User: The target is a STAS/SEC14 domain-containing protein from Rhodobacterales.

Target sequence: MSVDFRILPRRGLVYIRYDGLATVRDSLAAFDRYARHPDCRPGQKQLVDLSRITAYDRDFPKLFELQARKADVFMAEGAQTLVMYYAPTKITQEIAHLVERSWEPFPAVVALVQANEADALALLGQKETSFEELLAAAV

Starting nanobody, numbered sequentially along the chain: QVQLQESGGGLVQPGGSLRLSCAASGDTSSILLIGWYRQSPGKQRELVATISDDGSTFHVYSVKGRFTISRENAKNAWYLQMNSLKPEDTGVYYCHAFTEDFTNSWGQGTQVTVSS

Backbone model:
Amino acid sequence: MSVDFRILPRRGLVYIRYDGLATVRDSLAAFDRYARHPDCRPGQKQLVDLSRITAYDRDFPKLFELQARKADVFMAEGAQTLVMYYAPTKITQEIAHLVERSWEPFPAVVALVQANEADALALLGQKETSFEELLAAAV
Amino acid sequence: QVQLQESGGGLVQPGGSLRLSCAASGDTSSILLIGWYRQSPGKQRELVATISDDGSTFHVYSVKGRFTISRENAKNAWYLQMNSLKPEDTGVYYCHAFTEDFTNSWGQGTQVTVSS
Repeated sequence: MSVDFRILPRRGLVYIRYDGLATVRDSLAAFDRYARHPDCRPGQKQLVDLSRITAYDRDFPKLFELQARKADVFMAEGAQTLVMYYAPTKITQEIAHLVERSWEPFPAVVALVQANEADALALLGQKETSFEELLAAAV
Repeated sequence: QVQLQESGGGLVQPGGSLRLSCAASGDTSSILLIGWYRQSPGKQRELVATISDDGSTFHVYSVKGRFTISRENAKNAWYLQMNSLKPEDTGVYYCHAFTEDFTNSWGQGTQVTVSS
């Protein structure tokens, strides 16, 4: 199972995609790679594509560790970070609700949930109406 | 649905120790995780440590080795043992509970002041 990301530096945006079983352990590993990436910048909007998730774990201590580590990176320079969860299915809505609630202790993050790609992109200030269009246009 | 009450804060000199306590009441069997957070004036609240219902713990780097979160054997009480205190540890410390329905509950906070 995997999670991958692509930084879109000129857009101030990171596209993250999960596939299959979403685990907090894999999320921590992916975030470590992002935090060390030379294009990582504070305040980059996070577009989290949950659409391919089929199951998730309940490792709550690791979840809060993950959110704390993200908040440390996101809070640099005092900015709030927008995290958009794309959750088009029933299971992904459940995951989005869990992660949205897990952000409450961390005021540096504004978490949003959308079930539609175009709505998610519009709220992130992007002109494209699908993730395929967005990723194809990002050069 | 879960109520939390902190105690044990106070004024202490650098290098000193304090033990914070968090007592829970209400639907305490629903608690999945207890955390301690702190907030200095003019700053954002930050995580300090967590302990899950299975005993697993996490401590942020800045307190690791100095602070220890633990649970009372009889349950419904948790502690934050704070050793080698520094002026940077000054703030209001909050107990936090995350429950089975993904609800967050907070205590009212207890002041910790580290000053010579």

Reply: All structures and outcomes here come from comparing predicted complexes, and none is measured.

User: The first step puts valine in place of the binder's Thr50, in CDR2, which only grazes target Phe64. Is it tolerated without loss of predicted affinity?

Reply: Yes, and predicted affinity even improves, so this becomes the template for further mutations. Val50 packs against target Pro61. Trading a hydroxyl for a methyl probably suits that nonpolar ring.

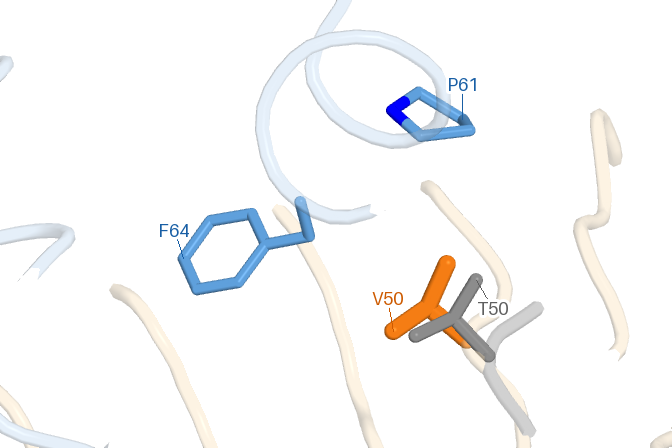
Valine in place of Thr50 near target Pro61 and Phe64, with the old side chain gray, the new one orange and target residues blue. Dashes in these pictures mark polar contacts in a single prediction; the text follows the consensus of the predictions, so the two can differ.

User: Next come phenylalanine in place of Leu33 and asparagine in place of Phe58. In CDR1, Leu33 contacts target Phe60, Pro61 and Phe64; in CDR2, Phe58 lies against target Glu65. Is the target predicted to be bound less tightly?

Reply: Yes, far less tightly in the prediction. Phe33 keeps the same partners and Asn58 hydrogen-bonds to Glu65, but the framework loses contacts with target Glu104, Phe106 and Pro107. The binder may sit differently, and either mutation could be responsible.

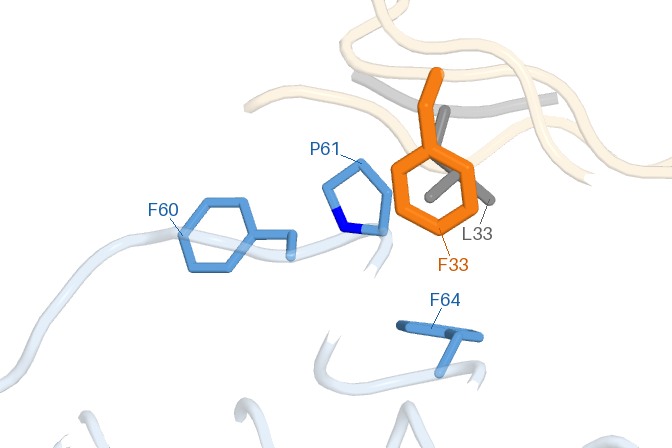
Phenylalanine in place of Leu33, with target Phe60, Pro61 and Phe64.

User: Evaluate valine in place of Leu33 together with glutamine in place of Asn104. That CDR3 asparagine hydrogen-bonds to target Glu104 and the backbone of target Arg101.

Reply: This probably underperforms the template by a wide margin. Gln104 keeps both bonds, but Val33 no longer reaches Pro61, and the binder's His96 loses target Phe64. Valine may be too short, though this pair cannot separate the effects.

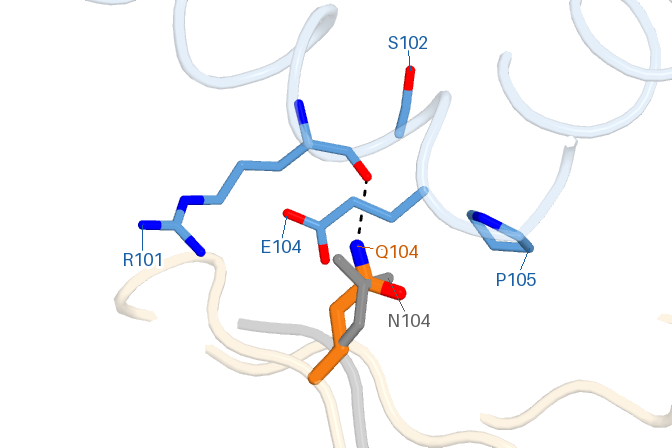
Glutamine in place of Asn104, with target Arg101, Ser102, Glu104 and Pro105.

User: Is modelled binding worse or better with methionine in place of Leu33 and glycine in place of Val50? Both existing residues touch target Pro61.

Reply: Much worse, by prediction, and no reliable binding arrangement emerges. Glycine removes a side chain and methionine adds flexibility, which together might undo the packing around Pro61.

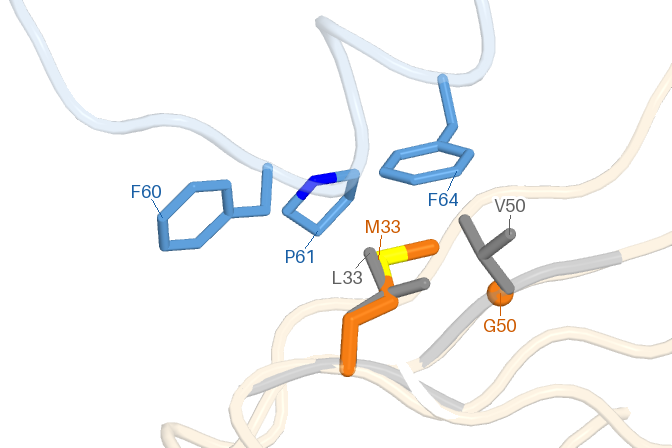
Methionine in place of Leu33 and glycine in place of Val50, with target Phe60, Pro61 and Phe64.

User: Are asparagine in place of Phe58 and tryptophan in place of His96 tolerated? Phe58 covers target Glu65, while His96, in CDR3, touches target Phe64 and Pro105.

Reply: No, predicted affinity is lost. Asn58 finds no stable partner, Trp96 keeps only Phe64, and the framework again loses contacts with target Glu104, Phe106 and Pro107. Both designs containing Asn58 share those losses, which casts suspicion on it.

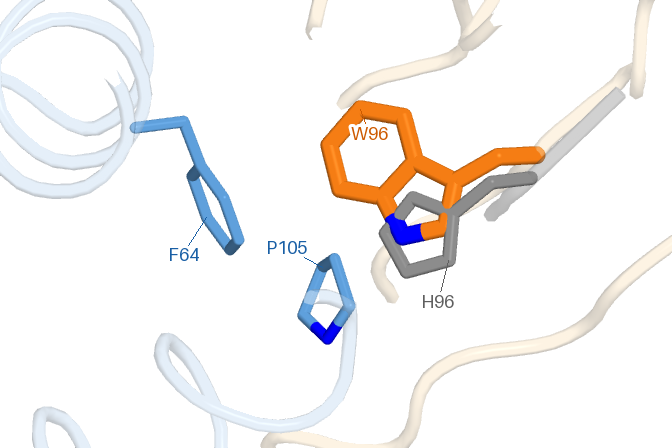
Tryptophan in place of His96, with target Phe64 and Pro105.

User: Now take isoleucine in place of Phe58, beside target Glu65, and leucine in place of Phe102. That CDR3 ring rests on target His97, Leu98 and Arg101. Does the predicted grip weaken?

Reply: Yes, the target is predicted to be bound less tightly. Ile58 contacts Pro61 and Glu65, while the binder's Leu33 loses Pro61. Leu102 gains target Phe60 but gives up His97. Flat rings may fit better at one or both sites.

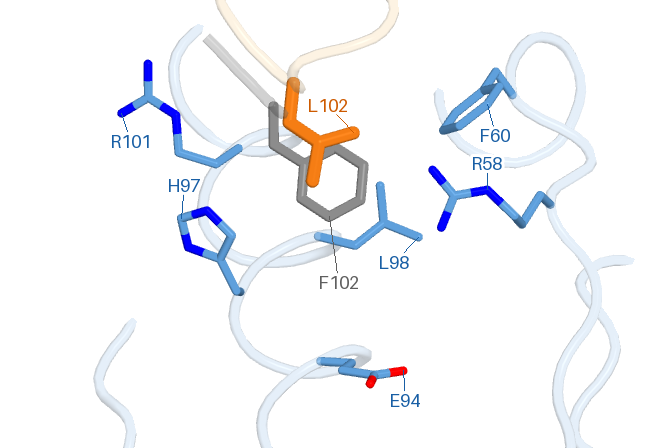
Leucine in place of Phe102, with target Phe60, His97, Leu98 and Arg101.

User: Evaluate serine in place of Phe58 alone, again opposite target Glu65.

Reply: It probably falls far short of the template. Ser58 hydrogen-bonds to Glu65 but no longer packs against it. An exposed hydrogen bond competes with water and seems a poor substitute for a broad ring, consistent with the asparagine and isoleucine designs also falling behind.

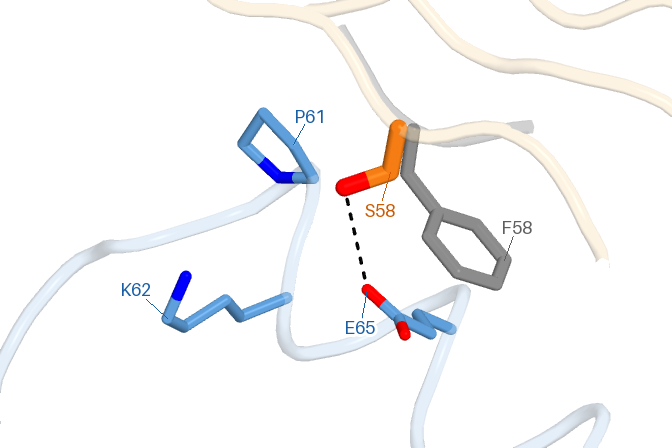
Serine in place of Phe58, with target Pro61, Lys62 and Glu65.

User: Is computed binding worse or better with lysine in place of Leu33 and leucine in place of Phe98? Both touch target Phe60 and Phe64, and Phe98, in CDR3, also reaches target Leu98, Arg101 and Ser102.

Reply: Worse in the prediction, and the nanobody docks differently. Lys33 forms a salt bridge with target Glu100 and contacts target Leu112, while the binder's Leu98 just brushes target Val113 and Gln114. A charge and a smaller side chain plausibly make the original hydrophobic patch less attractive.

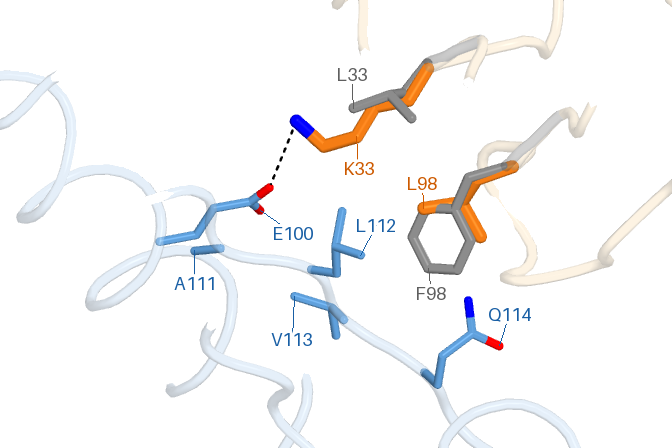
Leucine in place of Phe98 and lysine in place of Leu33, with the old binder overlaid on the new pose near target Glu100, Leu112, Val113 and Gln114.

User: Is glutamine in place of Asn104 tolerated by itself? The asparagine bonds to target Glu104 and the Arg101 backbone.

Reply: No, predicted affinity drops sharply. Both bonds survive, but the binder's Arg45, His96 and Phe98 lose contacts with target Glu104, Phe64 and Arg101, respectively. The extra methylene may push the surfaces apart. This mutation could also account for the earlier decline with Val33.

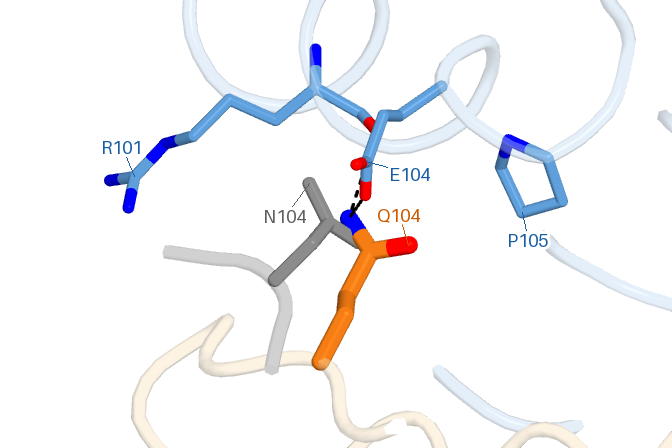
Glutamine in place of Asn104, with target Arg101, Glu104 and Pro105.

User: Is the target predicted to be bound less tightly with isoleucine in place of Leu32 and serine in place of Asn104? Leu32, in CDR1, touches target Phe60, and Asn104 has those same two hydrogen bonds.

Reply: No, more tightly according to the prediction, and both mutations enter the template. Ile32 still meets Phe60, while Ser104 bonds only to target Glu104. The binder's Arg45 and His96 lose contacts here too, so contacts alone do not explain the gain. A shorter residue at 104 may fit more easily, but two things have changed.

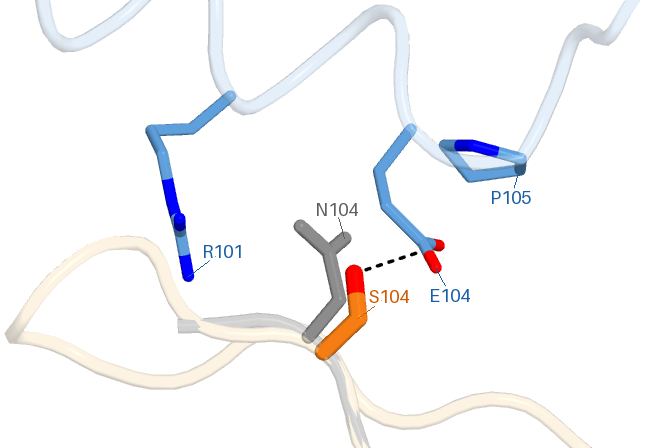
Serine in place of Asn104, with target Arg101, Glu104 and Pro105.

User: Evaluate leucine in place of Phe98 with asparagine in place of Thr103. Phe98 spans target Phe60, Phe64, Leu98, Arg101 and Ser102; Thr103, also in CDR3, hardly meets Arg101.

Reply: The pair probably does far worse than the template. Asn103 gains a hydrogen bond to Arg101, but the binder's Leu98 retains only Phe64. Losing the ring's wide reach is the likeliest cause, although it is not isolated.

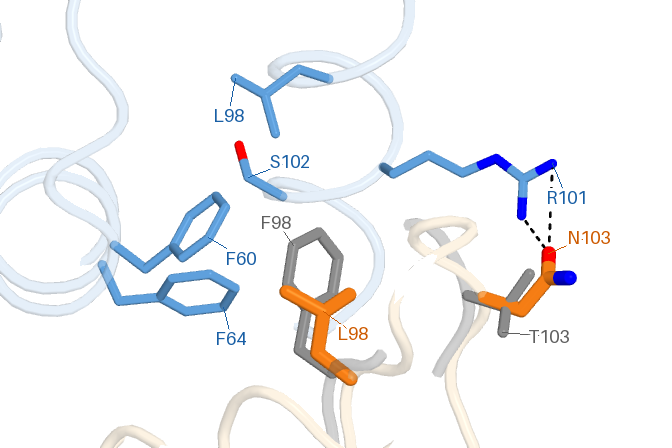
Leucine in place of Phe98 and asparagine in place of Thr103, with target Phe60, Phe64, Leu98, Arg101 and Ser102.

User: Is predicted binding worse or better with threonine in place of Ser56 and tyrosine in place of Phe102? Ser56, in CDR2, touches target Pro61. In this template, Phe102 contacts target Arg58, Phe60, His97, Leu98 and Arg101.

Reply: Better, as modelled, and both are carried forward. Thr56 stays on Pro61, and Tyr102 keeps every partner except Arg58, along with a backbone hydrogen bond to Arg101. Threonine's methyl might improve packing, or tyrosine's hydroxyl might suit an exposed edge, but the contacts do not settle it.

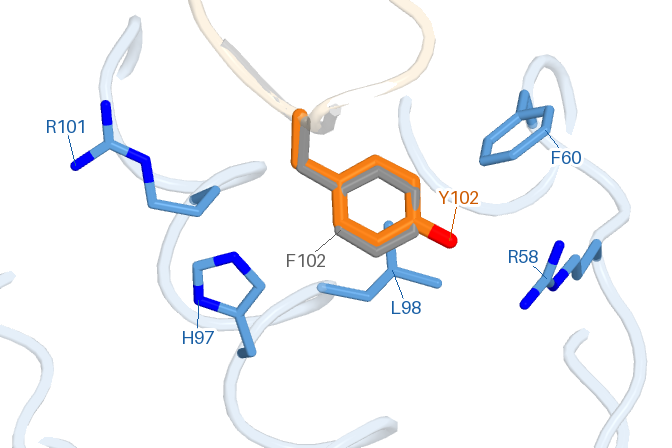
Tyrosine in place of Phe102, with target Arg58, Phe60, His97, Leu98 and Arg101.

User: Is glutamate in place of Val50, which sits against target Pro61, tolerated?

Reply: No, much of the predicted affinity is lost. Glu50 only skims target Phe64 and Glu65, the binder's Leu33 and Thr56 lose Pro61, and its Tyr102 loses His97. A carboxylate is probably unwelcome beside both a nonpolar patch and another acid.

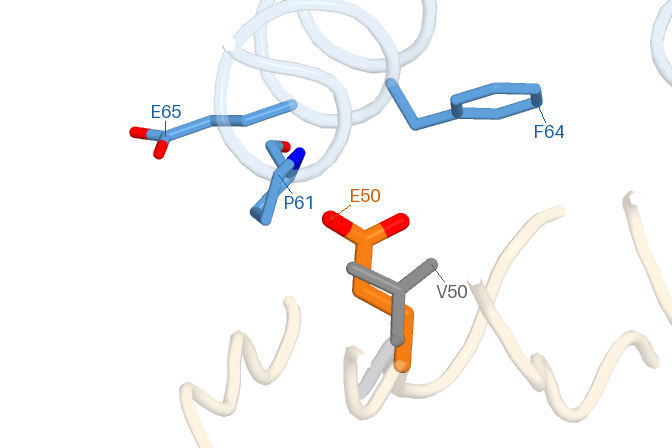
Glutamate in place of Val50, with target Pro61, Phe64 and Glu65.

User: Consider methionine in place of Leu33 and glutamate in place of Tyr102. Leu33 covers target Phe60, Pro61 and Phe64, and Tyr102 links Phe60 to the target helix bearing His97. Is the target expected to be held less tightly?

Reply: Yes, predicted binding is far weaker, with no dependable placement for the nanobody. Replacing a ring with a charge near target Phe60 and Leu98 could be costly. However, Met33 appears in both designs that lack a clear pose, so it is also suspect.

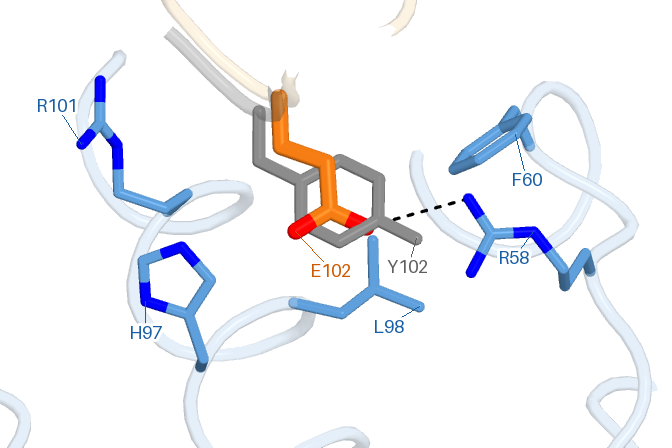
Glutamate in place of Tyr102, with target Arg58, Phe60, His97, Leu98 and Arg101.

User: Evaluate alanine in place of Ser52, a CDR2 neighbor of target Pro61, plus tyrosine in place of Phe98, which sits among target Phe60, Phe64 and Leu98.

Reply: It probably underperforms the template. Ala52 still touches Pro61, while Tyr98 trades packing on target Leu98 for a hydrogen bond to its backbone. The hydroxyl may fit this hydrophobic spot poorly, though alanine could contribute.

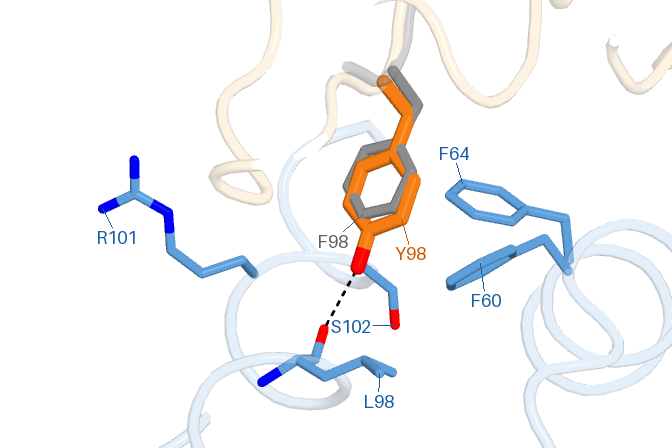
Tyrosine in place of Phe98, with target Phe60, Phe64, Leu98, Arg101 and Ser102.

User: Is modelled binding worse or better with leucine back in place of Ile32, against target Phe60?

Reply: Neither; predicted binding is essentially unchanged, and the template keeps isoleucine. Leucine touches Phe60 too, so either shape seems to serve. This suggests that Ser104 supplied the gain when the two arrived together.

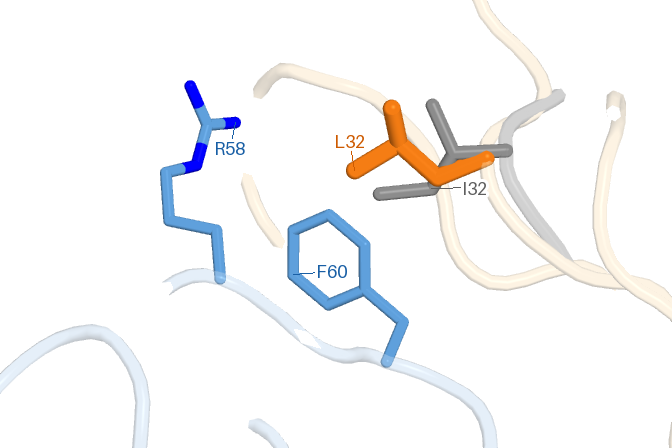
Leucine in place of Ile32, with target Arg58 and Phe60.

User: Which design comes out best, and what does this target want?

Reply: The best carries Ile32, Val50, Thr56, Tyr102 and Ser104. It has a confidently modelled interface and is predicted to bind far better than the starting nanobody.

Its sequence: QVQLQESGGGLVQPGGSLRLSCAASGDTSSIILIGWYRQSPGKQRELVAVISDDGTTFHVYSVKGRFTISRENAKNAWYLQMNSLKPEDTGVYYCHAFTEDYTSSWGQGTQVTVSS

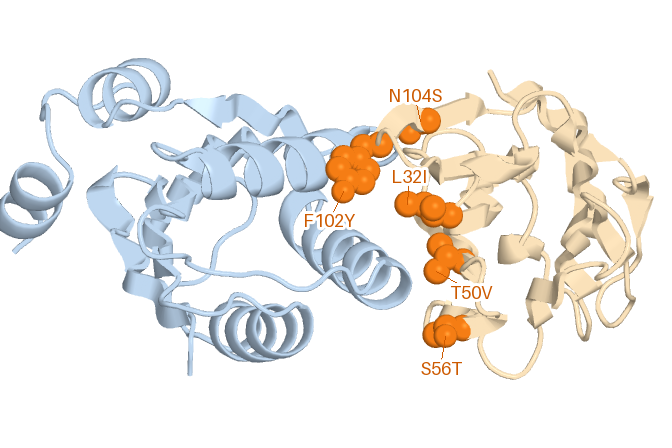
The whole final complex, with the target pale blue, the binder pale orange and side chains that differ from the start as orange spheres.

The predictions favor nonpolar packing over target Phe60, Pro61 and Phe64. On the binder, that means leucine or isoleucine at 32, leucine at 33 and valine at 50, with Ser52 and Thr56 flanking the proline. They also favor aromatic rings: Phe58 against target Glu65, Phe98 between the target's helices, and tyrosine or phenylalanine at 102 along target His97, Leu98 and Arg101. The preferences at 33, 52, 56, 98 and 102 rest on paired mutations and are less certain.

Binder position 104 appears to want a short polar side chain facing target Glu104. The framework residues Tyr37, Gln44, Arg45, Leu47 and Trp106, never varied here, hold the target loop around Pro105 and Phe106.

The predictions argue against charges in the hydrophobic patch, a longer side chain at binder position 104, and giving up aromatic packing to gain a hydrogen bond.